The target was a YkgJ family cysteine cluster protein from the DPANN group, or possibly one domain of it.

Target sequence: MRHIPSGLCQLGWISCFGCCGHNFKDKETIAKAITKNTLEFHHHRRNNKSLVEFMNRHKDLRLAGICRNLVYDHKNGSIFCPLHPEQNKGKDHRIDHHYCDILHVCKTAFFYDLWDDKMKKDFIGFLRGKKKEGRLDWHSYSVGMANDSLLEEFEGLKWD

Starting minibinder sequence: GDDPDDDGEDEEEKEELEEAFIAELKQYAKWFLEFLQDNDDLSEEDRPELLEAFLEFILDRIAAFLELIEYF

Backbone model:
């Protein structure tokens, strides 16, 4: 099974969907798409439909630039994929989803995994600072991870 | 007998996946070189460990790709 090690996707206080789409629309449009996906997911669960049936419910891969399988967990305030191994006792159902790029690793995650503990902590502190200042939310985090702008900004500060 | 529709679609998908995967491997190598430039003060002791970590990452990607292509 492919190993994709990154804590950056689910930090507990913010979540990232940057690997689960492209050409992202604005925040409001994506929120509506995730809401729609979430309602469809709960409908499938209530009717005892399989995860395979859920992932194949539409022919189009994306809505508003994001994967049709992204759902919202209102209890924890996070955005997640129900096909992910963390949701399925280690089984990765994304392999069964014909159009998922499960091999993708973003540049920031690649660099983060190679950084030492101090640098990892500095990056998390950078993200927390941005959120505290109102300059980071779930949408801008995901876009900034997908286009490498957060990594570029962080590295600019490091050199100064 | 062959199933030309099934056979043709799988071959094109495999070729597209292979091309995308090769591009990803090249991208990882470029990112690793960039990382090394950003951390050019690595000790002689740290550099082999970093190279090993990168190679393990690449082998894991290859293994994951082989599992994916077998699905097709």
């Amino acid at each position: 099974m492919r190993h994709i090690p990154s804590g950056l996707c689910q930090l507990g206080w913010i979540s990232c969907f940057g690997c689960c789409g492209h050409n992202f629309k604005d925040k409001e449009t994506i929120a509506k798409a995730i809401t729609k996906n979430t309602l469809e997911f709960h409908h499938h669960r209530r009717n005892n439909k399989s995860l395979v049936e859920f992932m194949n419910r539409h022919k189009d891969l994306r809505l508003a630039g994001i994967c049709r399988n992204l759902v919202y967990d209102h209890k924890n305030g996070s955005i997640f994929c129900p096909l992910h191994p963390e949701q399925n006792k280690g089984k990765d159902h994304r392999i069964d989803h014909h159009y998922c790029d499960i091999l993708h690793v973003c540049k920031t995650a690649f660099f983060y995994d190679l950084w030492d503990d101090k640098m990892k902590k500095d990056f998390i502190g950078f993200l927390r600072g941005k959120k505290k200042e109102g300059r980071l939310d779930w949408h801008s985090y995901s876009v900034g991870m997908a286009n490498d702008s957060l990594l570029e900004e962080f590295e600019g500060l490091k050199w100064d | 007998g062959d199933d030309p529709d099934d056979d043709g679609e799988d071959e094109e998908e495999k070729e597209e996946l292979e091309e995308a995967f090769i591009a990803e491997l090249k991208q990882y190598a470029k990112w690793f070189l960039e990382f090394l430039q950003d951390n050019d003060d690595l000790s002689e002791e740290d550099r082999p460990e970093l190279l090993e970590a990168f190679l393990e990452f690449i082998l894991d990607r290859i293994a994951a790709f082989l599992e994916l292509i077998e699905y097709f």

All structures and binding effects described here were predicted by computation, and none was measured.

## Variant 1: F35W/D38L

F35W/D38L, in the binder's first helix, left predicted binding about unchanged. Like the phenylalanine before it, W35 lay against target F111, L114 and W115, and it added a hydrogen bond to the F111 backbone. L38 removed a negative charge near target E155 but made little contact, while binder E67 lost a hydrogen bond to the target M1 backbone. The starting design remained the running best.

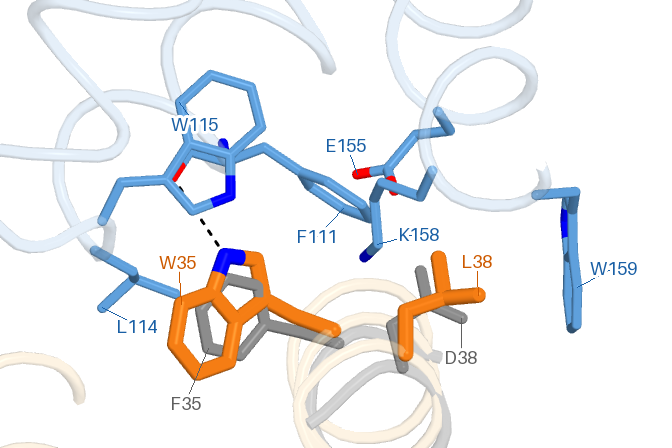
F35W/D38L is shown beside target F111, L114, W115 and E155, with old side chains in gray, new ones in orange and target residues in blue. Each close-up shows one of several predicted models, with close polar atoms joined by dashes; a bond that most other predictions lack is treated as absent in the text.

## Variant 2: F65Y/L68R

With F65Y/L68R in the second helix, the design came out ahead in the prediction. Y65 kept the contact with target L103. L68 had only grazed that residue, whereas the longer, polar R68 rested against target H98 and hydrogen-bonded to its backbone. Binder L17 also met target L103, and binder E67 bonded to target H3. Arginine's reach plausibly helped, though neither substitution was tested alone. Both were carried into the new running best.

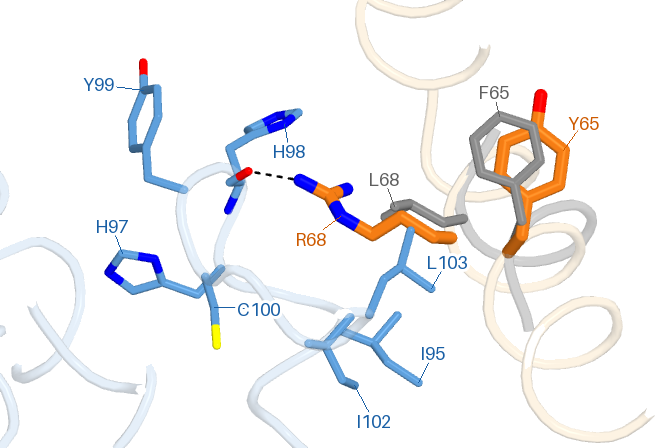
F65Y/L68R is shown with target H97, H98, I102 and L103.

## Variant 3: R61E/Y65L

R61E/Y65L was predicted to weaken binding and was dropped. Binder R61 had hydrogen-bonded to the target L103 backbone and leaned on target V105. Glutamate, which cannot donate such a bond when charged, merely lay against L103. L65 still contacted L103, as tyrosine had, so the missing arginine bond seemed the likelier cause.

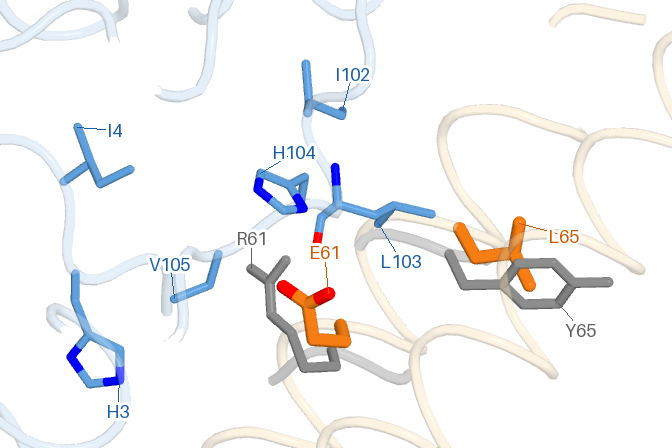
R61E/Y65L is shown with target I102, L103, H104 and V105.

## Variant 4: E34N/L50I

E34N/L50I gave a poorer predicted binder than the running best. In the first helix, E34 had formed a salt bridge with target K107 and rested on target F111; the shorter, neutral asparagine hardly reached either. In the second helix, I50 kept only a faint version of leucine's contact with target L114. Either loss could have mattered, and neither substitution was kept.

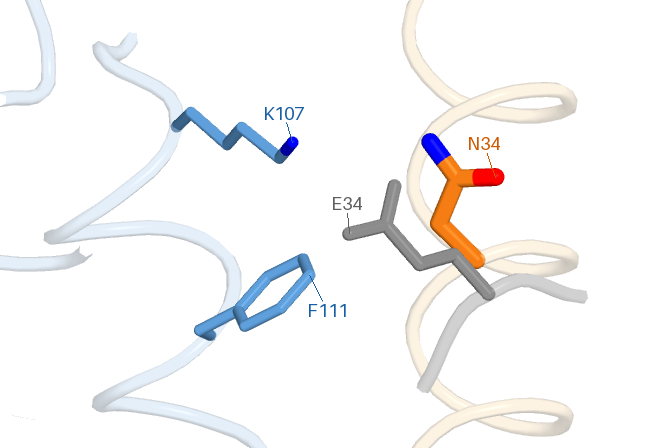
E34N is shown with target K107 and F111.

## Variant 5: F35Y/E67H

Predicted binding was reduced by F35Y/E67H, so the running best stood. Y35 stayed against target F111 and W115 but lost L114, perhaps because its hydroxyl fitted this nonpolar patch poorly. H67 retained the contact with target I95 but not glutamate's hydrogen bond to target H3. A new bond from binder E24 to target H104 apparently did not compensate.

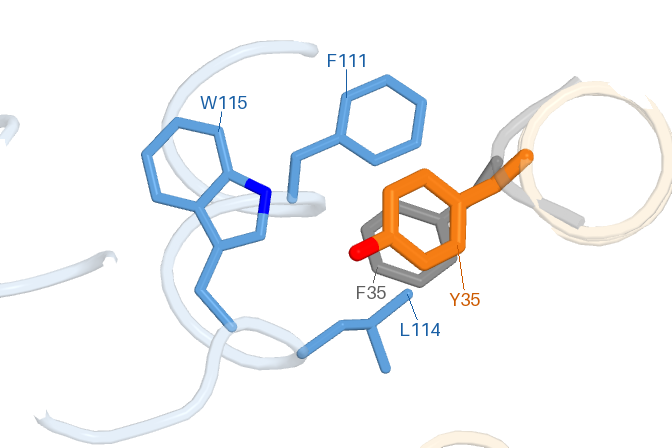
F35Y is shown with target F111, L114 and W115.

## Variant 6: D60F/A64E

The D60F/A64E variant came out far behind in the prediction and was discarded. In the second helix, D60 had bonded to the target H3 backbone and lain against H3 and I4, whereas phenylalanine found no lasting contact. A64 had also touched target H3; E64 instead placed a charge against the nonpolar target L103, which binder L17 and Y65 no longer contacted. Both the lost bond and the poorly matched charge may have contributed.

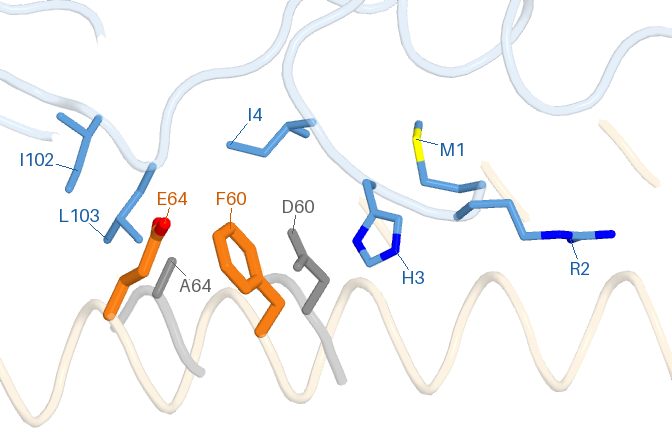
D60F/A64E is shown with target H3, I4, I102 and L103.

## Variant 7: Y28E/F57I

Y28E/F57I made the design much less likely to bind, by the model, and was rejected. Binder Y28 had hydrogen-bonded to the backbone of target L103 and V105, with its ring against V105 and F110. From the other helix, F57 had covered target I4, V105 and F110. The variant could not be placed reliably, so its contacts were unknown. Removing both rings probably stripped away much of the interface core.

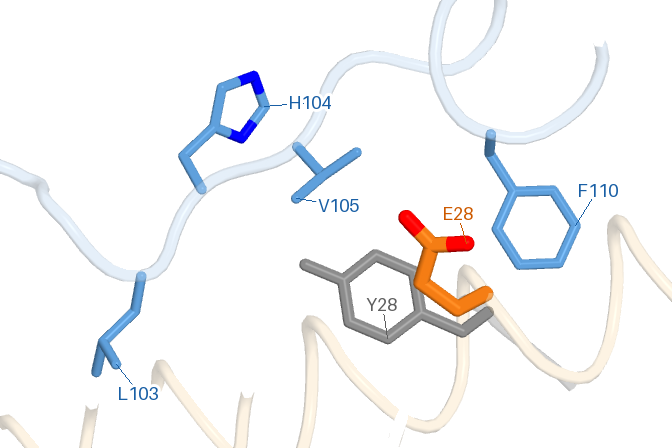
Y28E is overlaid on the earlier design's pose, with target L103, H104, V105 and F110.

## Variant 8: F35M/F57M

For F35M/F57M, predicted binding fell sharply, and the running best was retained. M35 reached target F111 and L114 but no longer W115. M57 kept target F110 but traded I4 and V105 for D113 and L114, and binder Y28 lost its bond to the target V105 backbone. Methionine is hydrophobic but flexible, so the result suggested that the flat, rigid shape of one or both rings mattered.

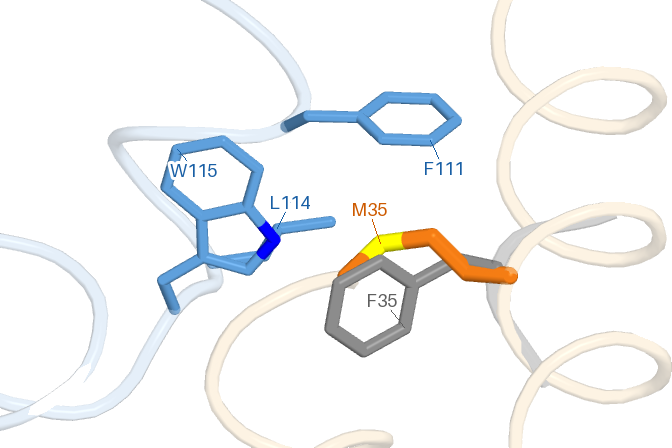
F35M is shown with target F111, L114 and W115.

## Variant 9: R61D/E67V

R61D/E67V was a far poorer predicted binder and was set aside. The substitutions removed the second-helix side chains that had hydrogen-bonded to the target L103 backbone and to target H3, and no trustworthy bound arrangement emerged. Together with variant 3, this suggested that an acid was a poor replacement for R61, although each test included another substitution.

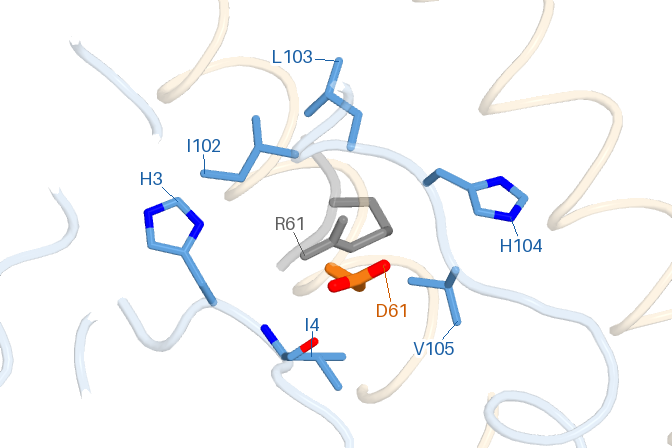
R61D is overlaid on the earlier design's pose, with target H3, L103, H104 and V105.

## Variant 10: L50E/F72W

The prediction put L50E/F72W behind the running best. E50 scarcely met target L114, where leucine had provided a nonpolar contact. At the binder's C-terminus, W72 sat against target H98 just as phenylalanine had, gaining no new partner, and binder L17 lost target L103. Glutamate may have suited the L114 site poorly, and the pair was not kept.

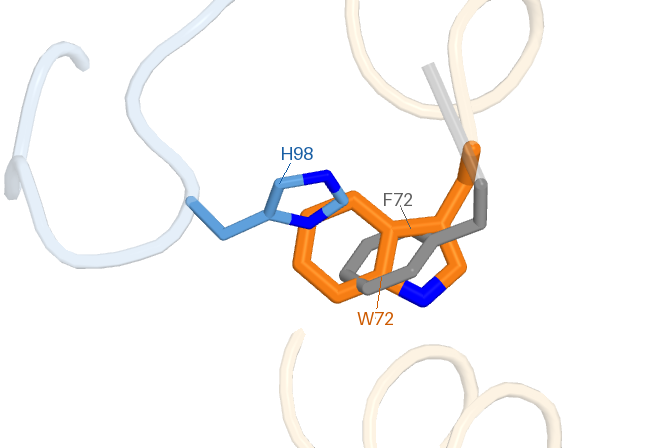
F72W is shown with target H98.

## Variant 11: Y28V/Y65K

Y28V/Y65K was predicted to weaken binding greatly and was not adopted. V28 still touched target F110, but with no hydroxyl and a shorter reach it lost the backbone bonds to target L103 and V105. K65 only brushed L103, and binder E67 lost its bond to target H3. Binder W31 picked up target V105, seemingly too little to replace the tyrosines.

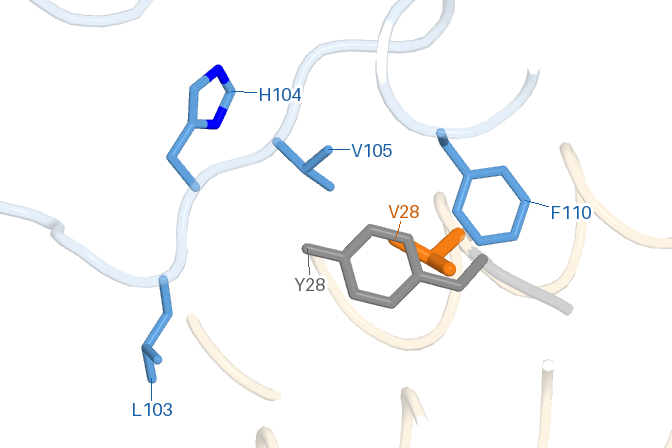
Y28V is shown with target L103, H104, V105 and F110.

## Variant 12: L17P/E24F

L17P/E24F, in the first helix, came out roughly level in the prediction. Proline, which tends to disrupt helices, gave up leucine's contact with target L103. F24 removed a negative charge near target D101 and lay against L103 and H104. The binder shifted: its R68 gained a bond to the target R94 backbone, while its Y28 lost the V105 bond and the F110 contact on the target. Gains and losses may have cancelled, and the running best stayed.

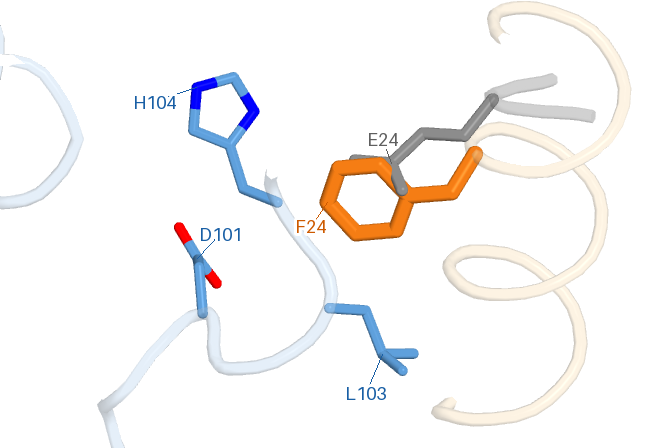
E24F is shown with target D101, L103 and H104.

## Variant 13: Y28R/F72A

By the model, Y28R/F72A was far less likely to bind, and it went no further. R28 preserved the bond to the target V105 backbone and the F110 contact, but lost the L103 bond and the packing against V105. A72 was too small to hold contact with target H98. Every replacement of Y28 had fared badly, though always in a pair, suggesting that its ring and hydroxyl were needed together.

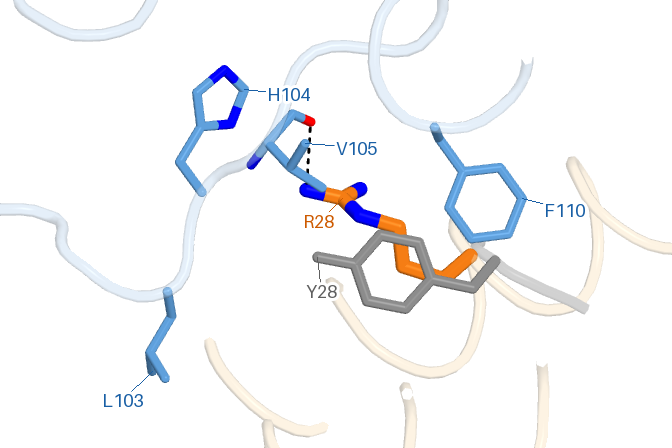
Y28R is shown with target L103, H104, V105 and F110.

## Variant 14: F21L/F35T

A large drop in predicted binding followed F21L/F35T, leaving the running best in place. L21 contacted target L103 more fully than phenylalanine had. The small, polar T35, however, lost target W115 and hardly reached F111 or L114, and binder F32 came away from target F110 and L114. This pointed again to a need for a large aromatic side chain at position 35.

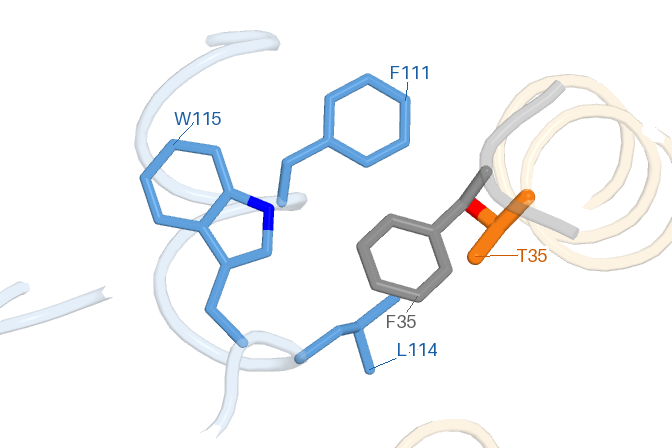
F35T is shown with target F111, L114 and W115.

## Variant 15: F32M/L50I

F32M/L50I made little difference to predicted binding and was not carried forward. M32 kept phenylalanine's contacts with target F110 and L114, and I50 kept leucine's with L114. Target V105 lost its contacts with binder Y28 but gained one with binder W31. Since L50I was tolerated here, E34N became the likelier cause of the decline in variant 4.

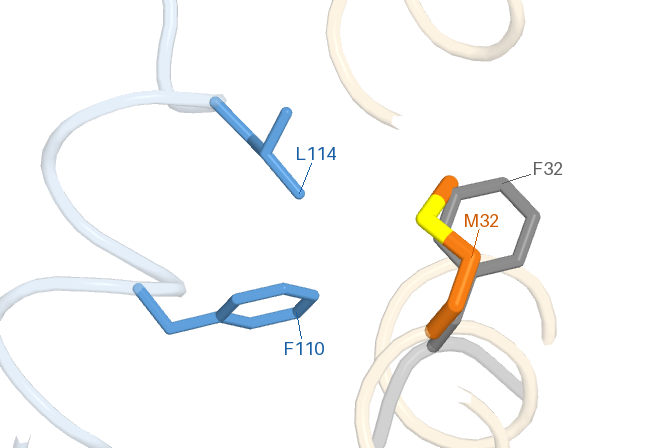
F32M is shown with target F110 and L114.

## Variant 16: E24K/A64L

With E24K/A64L, predicted binding was improved. Binder E24 had faced the like charge of target D101; lysine formed a salt bridge there and lay along target L103 and H104. A64 had touched only target H3, while leucine also reached I95, I102 and L103. Binder R68 gained bonds to the target R94 and I95 backbone, although binder Y28 lost hold of target V105. Charge matching and fuller packing could both have helped, and the pair joined the running best.

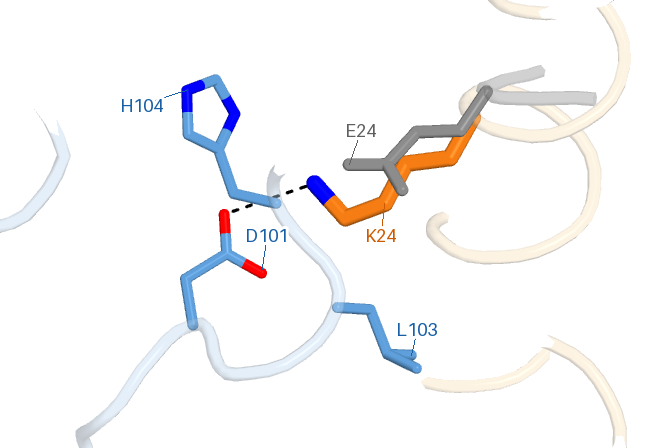
E24K is shown with target D101, L103 and H104.

## Variant 17: L50K/Y71S

L50K/Y71S was predicted to strengthen binding and became the running best. K50 replaced leucine's nonpolar contact with a hydrogen bond to the target L114 backbone, which lysine's long arm and amino group could supply. Near the end of the second helix, Y71 had lain against target D96, whereas the small S71 hydrogen-bonded to target H98. Binder Y28 also regained its bond to the target V105 backbone. The share owed to each substitution was unresolved.

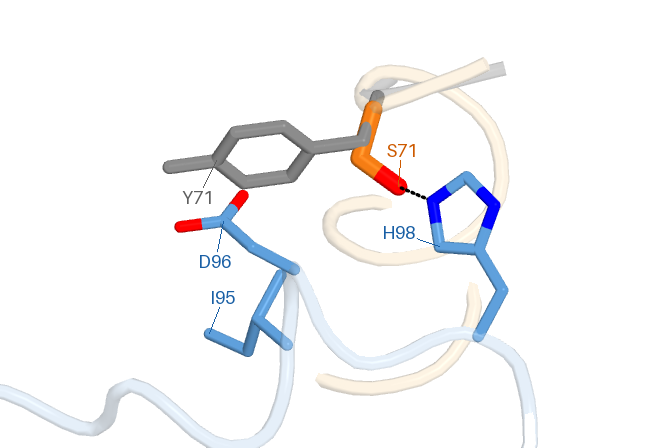
Y71S is shown with target I95, D96 and H98.

## What the predictions favored

The overall best design carried E24K/L50K/A64L/F65Y/L68R/Y71S. It was a far better predicted binder than the start, with a confidently modelled interface.

Final sequence: GDDPDDDGEDEEEKEELEEAFIAKLKQYAKWFLEFLQDNDDLSEEDRPEKLEAFLEFILDRIALYLERIESF

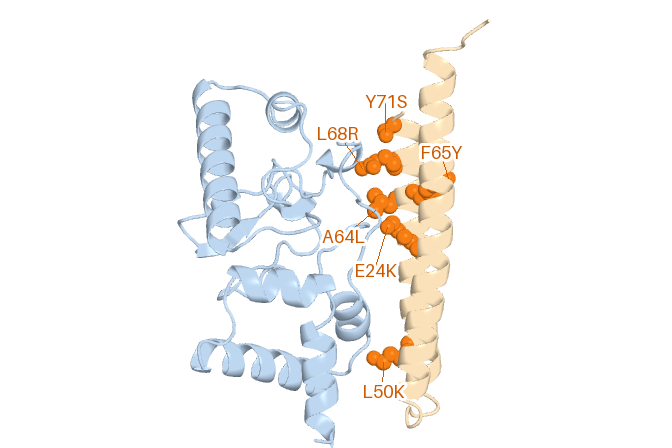
The final complex is shown with the target in pale blue, the binder in pale orange and side chains that differ from the start as orange spheres.

The predictions favored an aromatic core of binder Y28, W31, F35 and F57 over target V105, F110, F111, L114 and W115. Position 28 appeared to need tyrosine. Position 35 did best with phenylalanine or tryptophan, while position 32 tolerated methionine. Nearby, leucine at binder position 64 suited target I95, I102 and L103.

Around that core, the model favored complementary charges, with binder K24 facing target D101 and binder E34 facing target K107. It also favored long hydrogen-bond donors aimed at the target backbone: K50 at L114, R61 at L103, and R68 along the stretch from R94 to C100. Binder S71 and F72 engaged target H98.

The predictions argued against replacing Y28 or F57, shrinking F35, putting acids at binder positions 50, 61 or 64, and giving up the polar contacts of D60 and E67 with the target's N-terminus. Because all substitutions came in pairs, these single-position preferences remained inferences.